# Fitting a nanobody to ribosomal protein L25

On ribosomal protein L25 from Staphylococcus aureus, our nanobody covers a helix and the strands and loops beside it, a surface that mixes hydrophobic, polar and charged side chains.

Target: MASLKSIIRQGKQTRSDLKQLRKSGKVPAVVYGYGTKNVSVKVDEVEFIKVIREVGRNGVIELGVGSKTIKVMVADYQFDPLKNQITHIDFLAINMSEDVLLKYQFN

Starting nanobody: EVQLVESGGGTVQPGGSLRLSCEVSGTTDIIYVMGWDRQAPGKQRELVATIIGDDSIYYADSVKGRFAISRDKDKNTVYLEMNNLKPEDTAVYYCDVILVSPGGRFLPPSWGQGTQVTVSS

Folding the sequences together gives this model.
Amino acid sequence: MASLKSIIRQGKQTRSDLKQLRKSGKVPAVVYGYGTKNVSVKVDEVEFIKVIREVGRNGVIELGVGSKTIKVMVADYQFDPLKNQITHIDFLAINMSEDVLLKYQFN
Amino acid sequence: EVQLVESGGGTVQPGGSLRLSCEVSGTTDIIYVMGWDRQAPGKQRELVATIIGDDSIYYADSVKGRFAISRDKDKNTVYLEMNNLKPEDTAVYYCDVILVSPGGRFLPPSWGQGTQVTVSS
Repeated sequence: MASLKSIIRQGKQTRSDLKQLRKSGKVPAVVYGYGTKNVSVKVDEVEFIKVIREVGRNGVIELGVGSKTIKVMVADYQFDPLKNQITHIDFLAINMSEDVLLKYQFN
Repeated sequence: EVQLVESGGGTVQPGGSLRLSCEVSGTTDIIYVMGWDRQAPGKQRELVATIIGDDSIYYADSVKGRFAISRDKDKNTVYLEMNNLKPEDTAVYYCDVILVSPGGRFLPPSWGQGTQVTVSS
């Protein structure tokens, strides 16, 4: 299990704002699911890749969101093959119950 | 089936240089991340350098200024130029990649078999 910091994205963001985020090495993301409402965040691409190299695509991530840490997995992402770049990440907040852990460990 | 072929390891004296190569073949997936990890005896494996996408480069602090990573997209090859080598650089160096399928899904990371780098006084 690996940790990843994020920064909450407040307010309405344009297509141009998101392109600038990506140019600065950040990836826009959303967090939803158990115990959370949809929260827009951004994460550092290099740090995200380090986490994926450590725990894999289906690993559990401790995501820092504001002052809280939320256990998440990557539910989905968008990839631009022309730019060779991740453009968006969906993080699914999970409850670390016994049943949920068994599902992730064996899928 | 993806294959990673590493080369360029060997034994050098402190201050010496080596150039590692890793050719990726056997896949039509997008090669999104290419990089190098290393593992010294009795230590945990650590990330040394990585290229993310076409030109986002990361180096571990311990190798900044001494190592240079590059890739050749036409040959699907990643290189690690290692200069001013120190005894603490002695390790097995592993090439690794993250592939993205045509449907946009990350595949599990793939690793080579490793190549030994030994820096001896």

All structures and binding outcomes here come from computation, not measurement. Residues are numbered sequentially along each chain, without an antibody numbering scheme. Mutations are always in the binder, and each variant is built on and compared with the reference, the best design so far.

## Y32->F and G104->F

Problem: Would Y32->F with G104->F be predicted to bind better or worse than the reference?

Solution: Neither; about the same, so the reference stays. In CDR1, F32 keeps tyrosine's packing against target I49, F79, N84 and I86 but loses its hydrogen bond to E45. In CDR3, F104 trades a backbone hydrogen bond to target Y77 for packing on F79. Gains and losses may cancel.

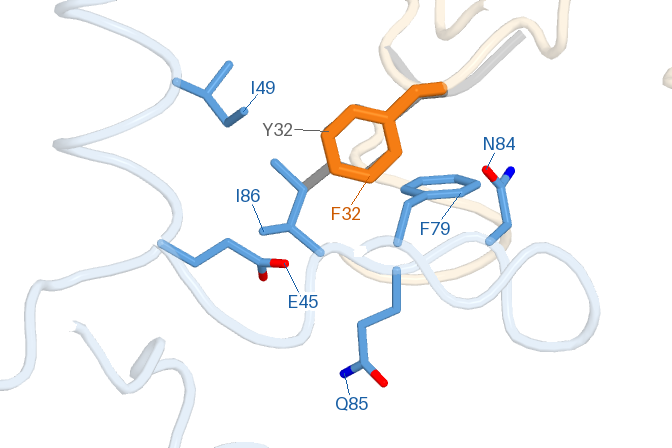
Y32->F near target E45, I49 and F79, with the old side chain gray, the new one orange and target residues blue. Dashes in these pictures mark polar contacts in a single prediction; the description keeps to bonds found in a majority of the models.

## P108->L

Problem: Is P108->L likely to make the binder stickier?

Solution: Yes, it is predicted to be stickier and becomes the reference. Neither residue at this CDR3 position touches the target steadily. Elsewhere, binder Y32, I98 and L107 gain packing on target Q85, I49 and F48 respectively, while binder F106 loses its packing. Removing proline's constraint may let the loop resettle.

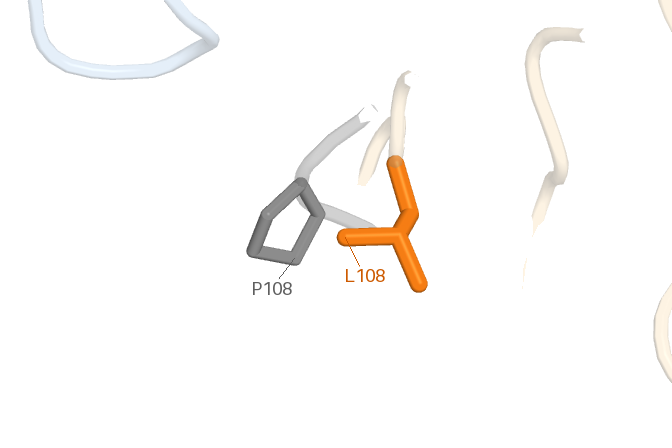
P108->L, with no target residue close enough to draw.

## Y32->G and V33->A

Problem: Do Y32->G and V33->A reduce predicted binding?

Solution: Yes, sharply, and both are discarded. No reliable bound arrangement emerges. These CDR1 neighbors both rest on target I49 in the reference, with Y32 also reaching across to the strands, so shrinking them probably hollows out the interface.

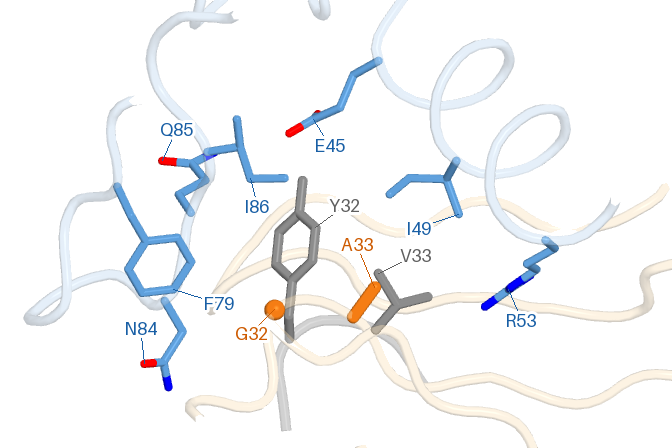
Y32->G and V33->A near target E45, I49 and F79.

## Y58->L and L107->G

Problem: Is Y58->L with L107->G a stronger binder, a weaker binder or no change?

Solution: A weaker binder by prediction, so we drop it. In CDR2, L58 still meets target V46 and K50. In CDR3, glycine gives up leucine's hydrophobic contacts with target F48, I52, Y77 and I86, although binder F106 moves onto the last two. Either mutation could be responsible.

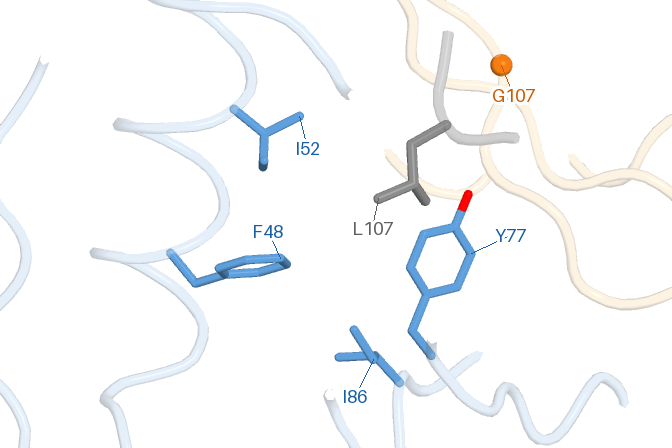
L107->G near target F48, I52, Y77 and I86.

## Y58->L

Problem: How does Y58->L alone compare with the reference in predicted affinity?

Solution: It falls short and is set aside. Tyrosine lies against target V46 and K50, whereas leucine here reaches only V46. A broad ring may cover this part of the helix better than a short, branched side chain.

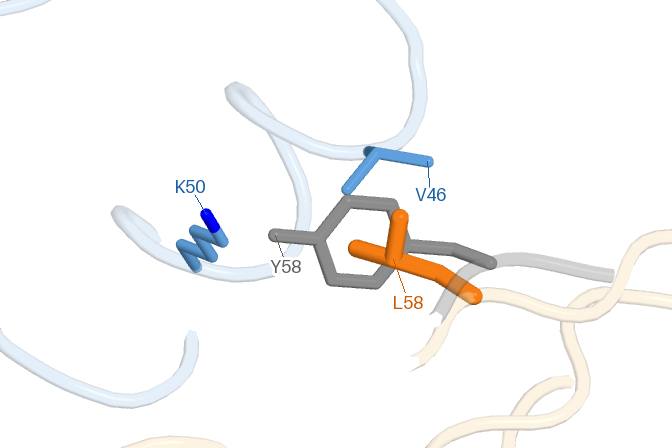
Y58->L beside target V46 and K50.

## I30->V and Y58->R

Problem: Do I30->V and Y58->R make the modelled association less stable?

Solution: Yes, so neither is kept. In CDR1, the shorter V30 holds target F79 but loses P81. R58 holds target V46 but loses K50, whose positive charge may repel it.

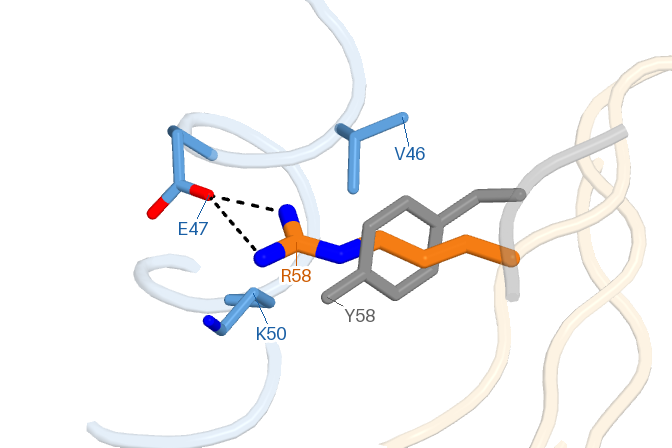
Y58->R near target V46, E47 and K50.

## T50->S and G53->P

Problem: Would T50->S with G53->P be expected to bind better or worse?

Solution: Far worse, and the reference stands. The variant has no dependable placement on the target. In the reference, these CDR2 residues only graze target R53 and N84 respectively, so lost contacts explain little. Proline may forbid a backbone shape that glycine allows.

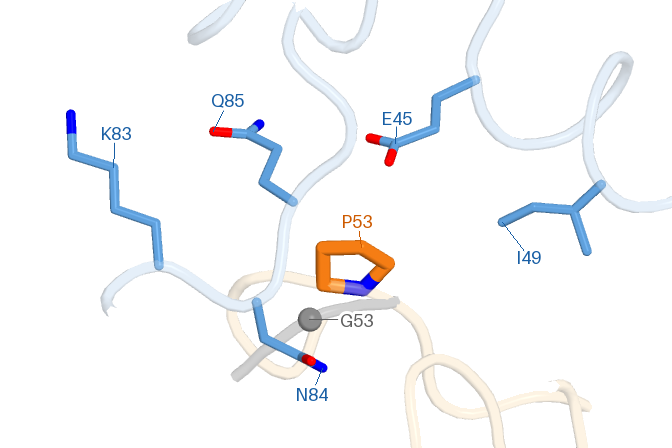
G53->P near target E45, K83 and N84.

## Y32->R and D96->G

Problem: Are Y32->R and D96->G likely to make the binder stickier?

Solution: No, it is predicted to be much less sticky, with no convincing complex, and is rejected. Arginine puts a charge where tyrosine lay on hydrophobic target I49, F79 and I86. Glycine removes CDR3's salt bridge to target R53. Either could be costly.

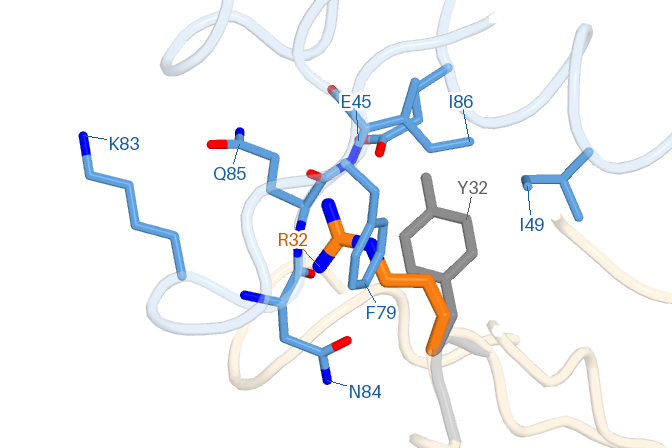
Y32->R laid onto the earlier design's pose, near target E45, I49, F79 and I86.

## V33->W and G53->M

Problem: Do V33->W and G53->M reduce predicted binding?

Solution: Yes, severely, so we keep neither. The bound position becomes uncertain. Binder V33 normally sits against target I49 and binder G53 just brushes N84, and much larger side chains may not fit there.

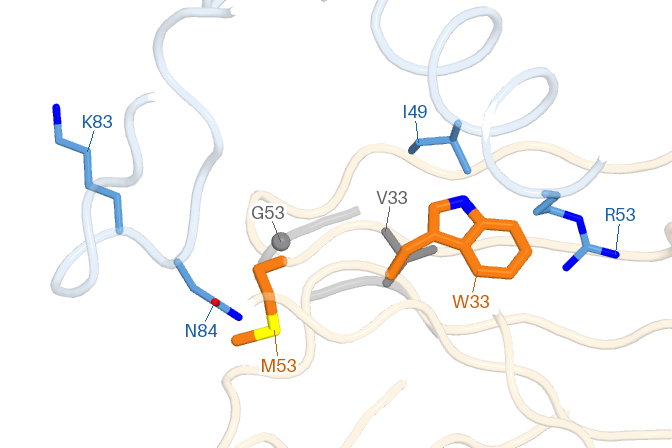
V33->W and G53->M near target I49, R53, K83 and N84.

## I31->S and Y32->L

Problem: Where does I31->S with Y32->L belong: stronger, weaker or unchanged?

Solution: Much weaker by prediction, and it is dropped. No trustworthy arrangement is found. Binder I31 hydrogen-bonds to target N84 through its backbone, which serine could also do in principle. Losing the Y32 ring is a plausible culprit, though this pair cannot establish that.

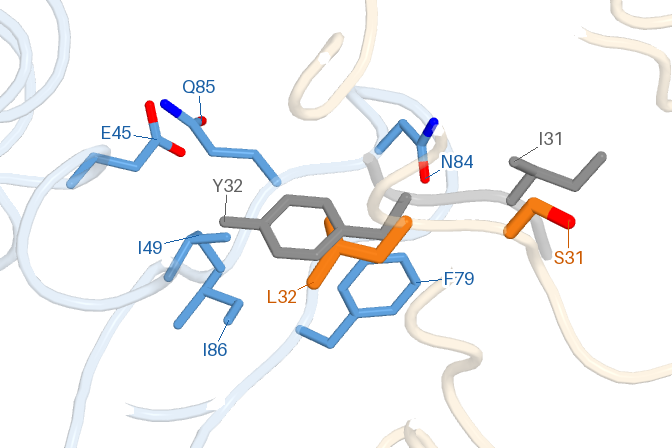
I31->S and Y32->L near target E45, I49, F79 and N84.

## V33->G

Problem: How does the predicted affinity of V33->G compare with the reference?

Solution: It falls short, so valine stays. Glycine loses the contact with target I49. Binder I98 gains packing on target R53, but binder D54 loses its hydrogen bond to N84 and L107 leaves F48. Valine may help seat the surrounding loops.

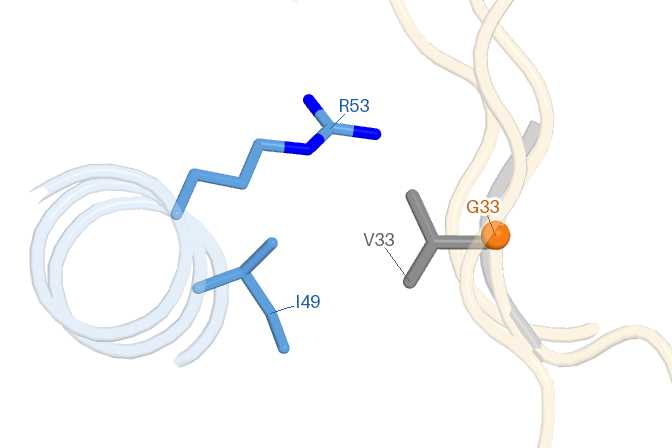
V33->G near target I49 and R53.

## I30->Q and Y58->M

Problem: Do I30->Q and Y58->M make the modelled association less stable?

Solution: No, stability is about the same, and the reference is unchanged. Q30 keeps the packing on target F79 and P81 and adds hydrogen bonds to N84 and the P81 backbone. M58 preserves contact with target V46 and K50, while binder Y32 loses Q85. The additions bring no net gain.

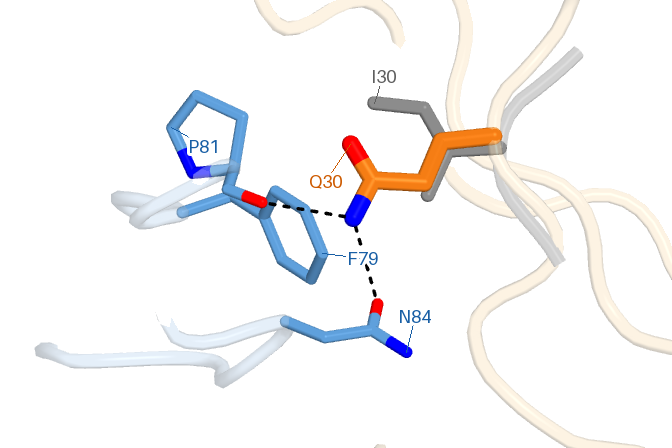
I30->Q beside target F79, P81 and N84.

## S56->L and F106->L

Problem: Would S56->L with F106->L be predicted to bind better or worse?

Solution: Better, and this becomes the reference. In CDR2, serine only skims target E45, whereas leucine packs against G25, E45 and V46. In CDR3, L106 keeps the backbone hydrogen bond to target Y77 and adds packing there, as binder L107 leaves Y77 and I86. Either mutation may contribute.

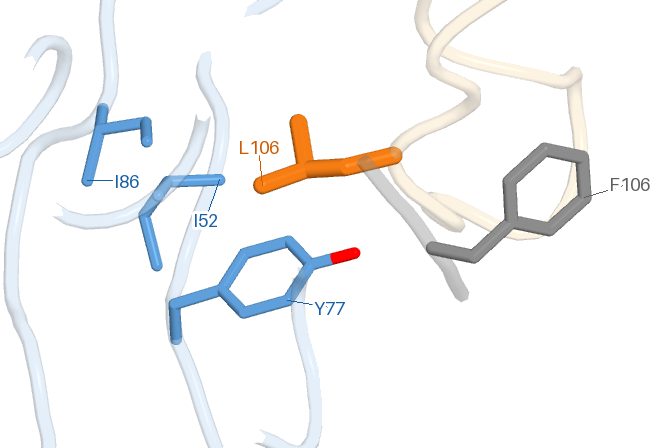
F106->L near target I52, Y77 and I86.

## I52->V

Problem: Is I52->V likely to make the binder stickier?

Solution: Yes, it is predicted to be stickier, and we carry it forward. Both side chains at this CDR2 position touch target E45, V46 and I49, so the contacts do not explain the gain. The smaller valine may sit more comfortably against the helix.

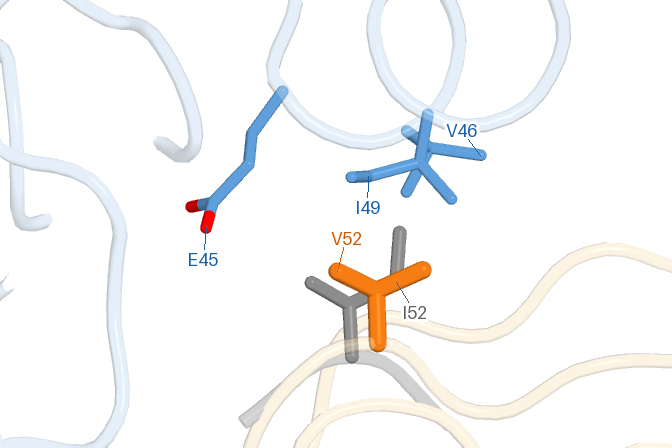
I52->V against target E45, V46 and I49.

## L56->N

Problem: Does L56->N reduce predicted binding?

Solution: No, binding holds, though without a gain leucine stays. Asparagine touches target V46 but loses G25 and E45, while binder Y32 regains Q85. Leucine's wider coverage therefore seems dispensable.

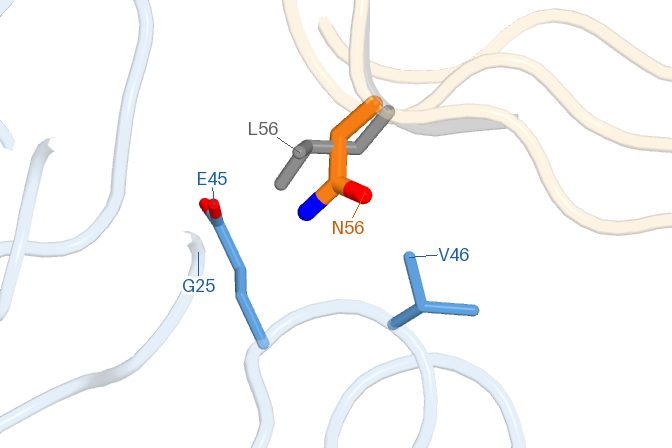
L56->N near target G25, E45 and V46.

## Y58->P

Problem: Does Y58->P count as stronger, weaker or no change?

Solution: Weaker in the prediction, so tyrosine remains. Proline keeps target V46 but loses K50. Despite new contacts elsewhere, binder V52 loses target V46 and I49, and binder L56 loses G25, suggesting that proline disturbs CDR2.

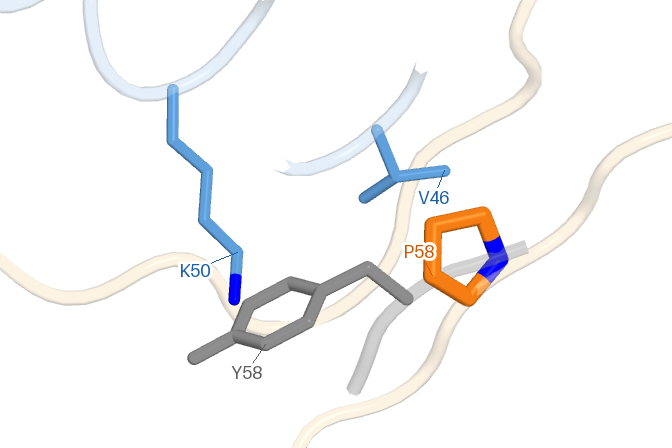
Y58->P beside target V46 and K50.

## I98->M and L107->K

Problem: How does I98->M with L107->K compare in predicted affinity?

Solution: It outperforms the reference and replaces it. In CDR3, M98 packs on target R53 as isoleucine did, and neither leucine nor lysine at 107 makes steady contact at this stage. The contacts leave the gain unexplained, and neither mutation can be singled out.

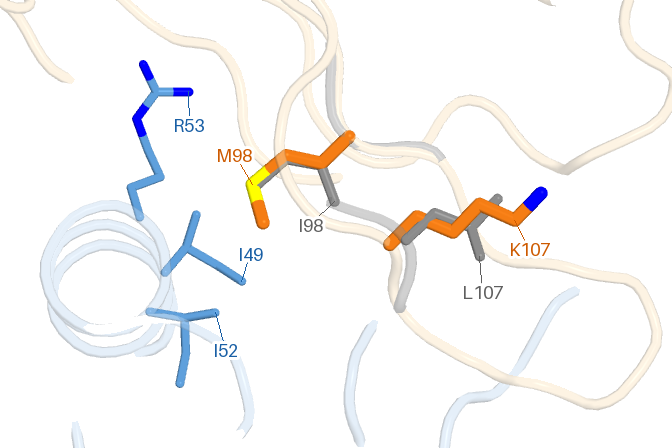
I98->M and L107->K near target I49, I52 and R53.

## Y32->L

Problem: Does Y32->L alone make the modelled association less stable?

Solution: Yes, far less stable, so tyrosine stays. Leucine retains target N84 and I86 but loses I49, F79, Q85 and the hydrogen bond to E45. Binder D54 also loses its hydrogen bond to target N84. Hydrophobicity alone seems insufficient without a ring spanning helix and strands.

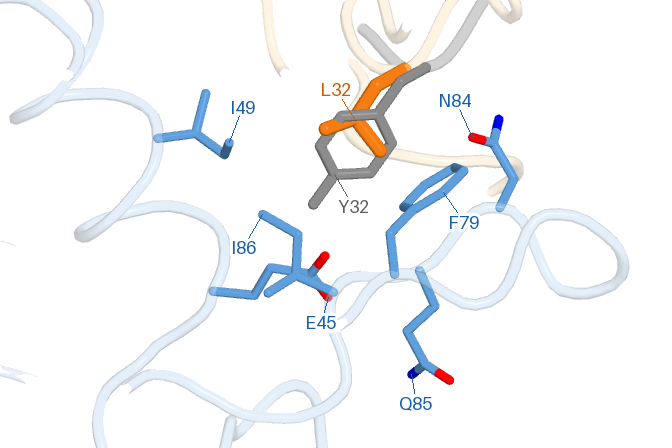
Y32->L near target E45, I49, F79, N84 and I86.

## The resulting design

The best design carries I52->V, S56->L, I98->M, F106->L, L107->K and P108->L. It is predicted to bind far better than the starting nanobody, with a confidently modelled interface.

Final nanobody: EVQLVESGGGTVQPGGSLRLSCEVSGTTDIIYVMGWDRQAPGKQRELVATIVGDDLIYYADSVKGRFAISRDKDKNTVYLEMNNLKPEDTAVYYCDVMLVSPGGRLKLPSWGQGTQVTVSS

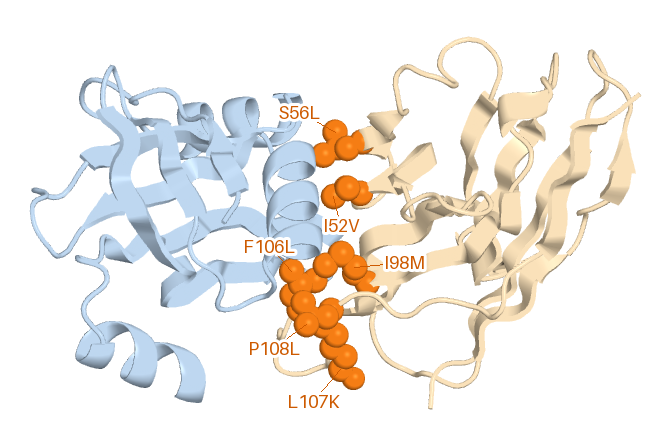
The final complex, with the target pale blue, the binder pale orange and side chains that differ from the start as orange spheres.

## What this target wants

The predictions favor an aromatic ring at binder position 32, bridging target I49, F79 and I86. Tyrosine also bonds to E45, although phenylalanine is tolerated alongside G104->F.

Along the target helix, they favor compact valines at binder 33 and 52 against I49, and tyrosine at 58 over V46 and K50. Methionine at 58 holds up when paired with I30->Q, and position 56 accepts leucine or asparagine.

In the favored design, target R53 forms salt bridges with binder D37 in the framework and D96, and packs against M98. Binder D54 hydrogen-bonds to target N84, and the CDR3 backbone at 104 and 106 bonds to Y77. No variant isolates these interactions. Leucine is preferred to proline at binder 108, and it touches target G56 in the final model.

The predictions argue against leucine at binder 32, glycine at 33, and leucine or proline at 58. With less certainty, because the evidence comes from paired mutations, they also discourage glycine or arginine at 32, bulk at 33, arginine at 58, replacing G53 and removing the charge at 96.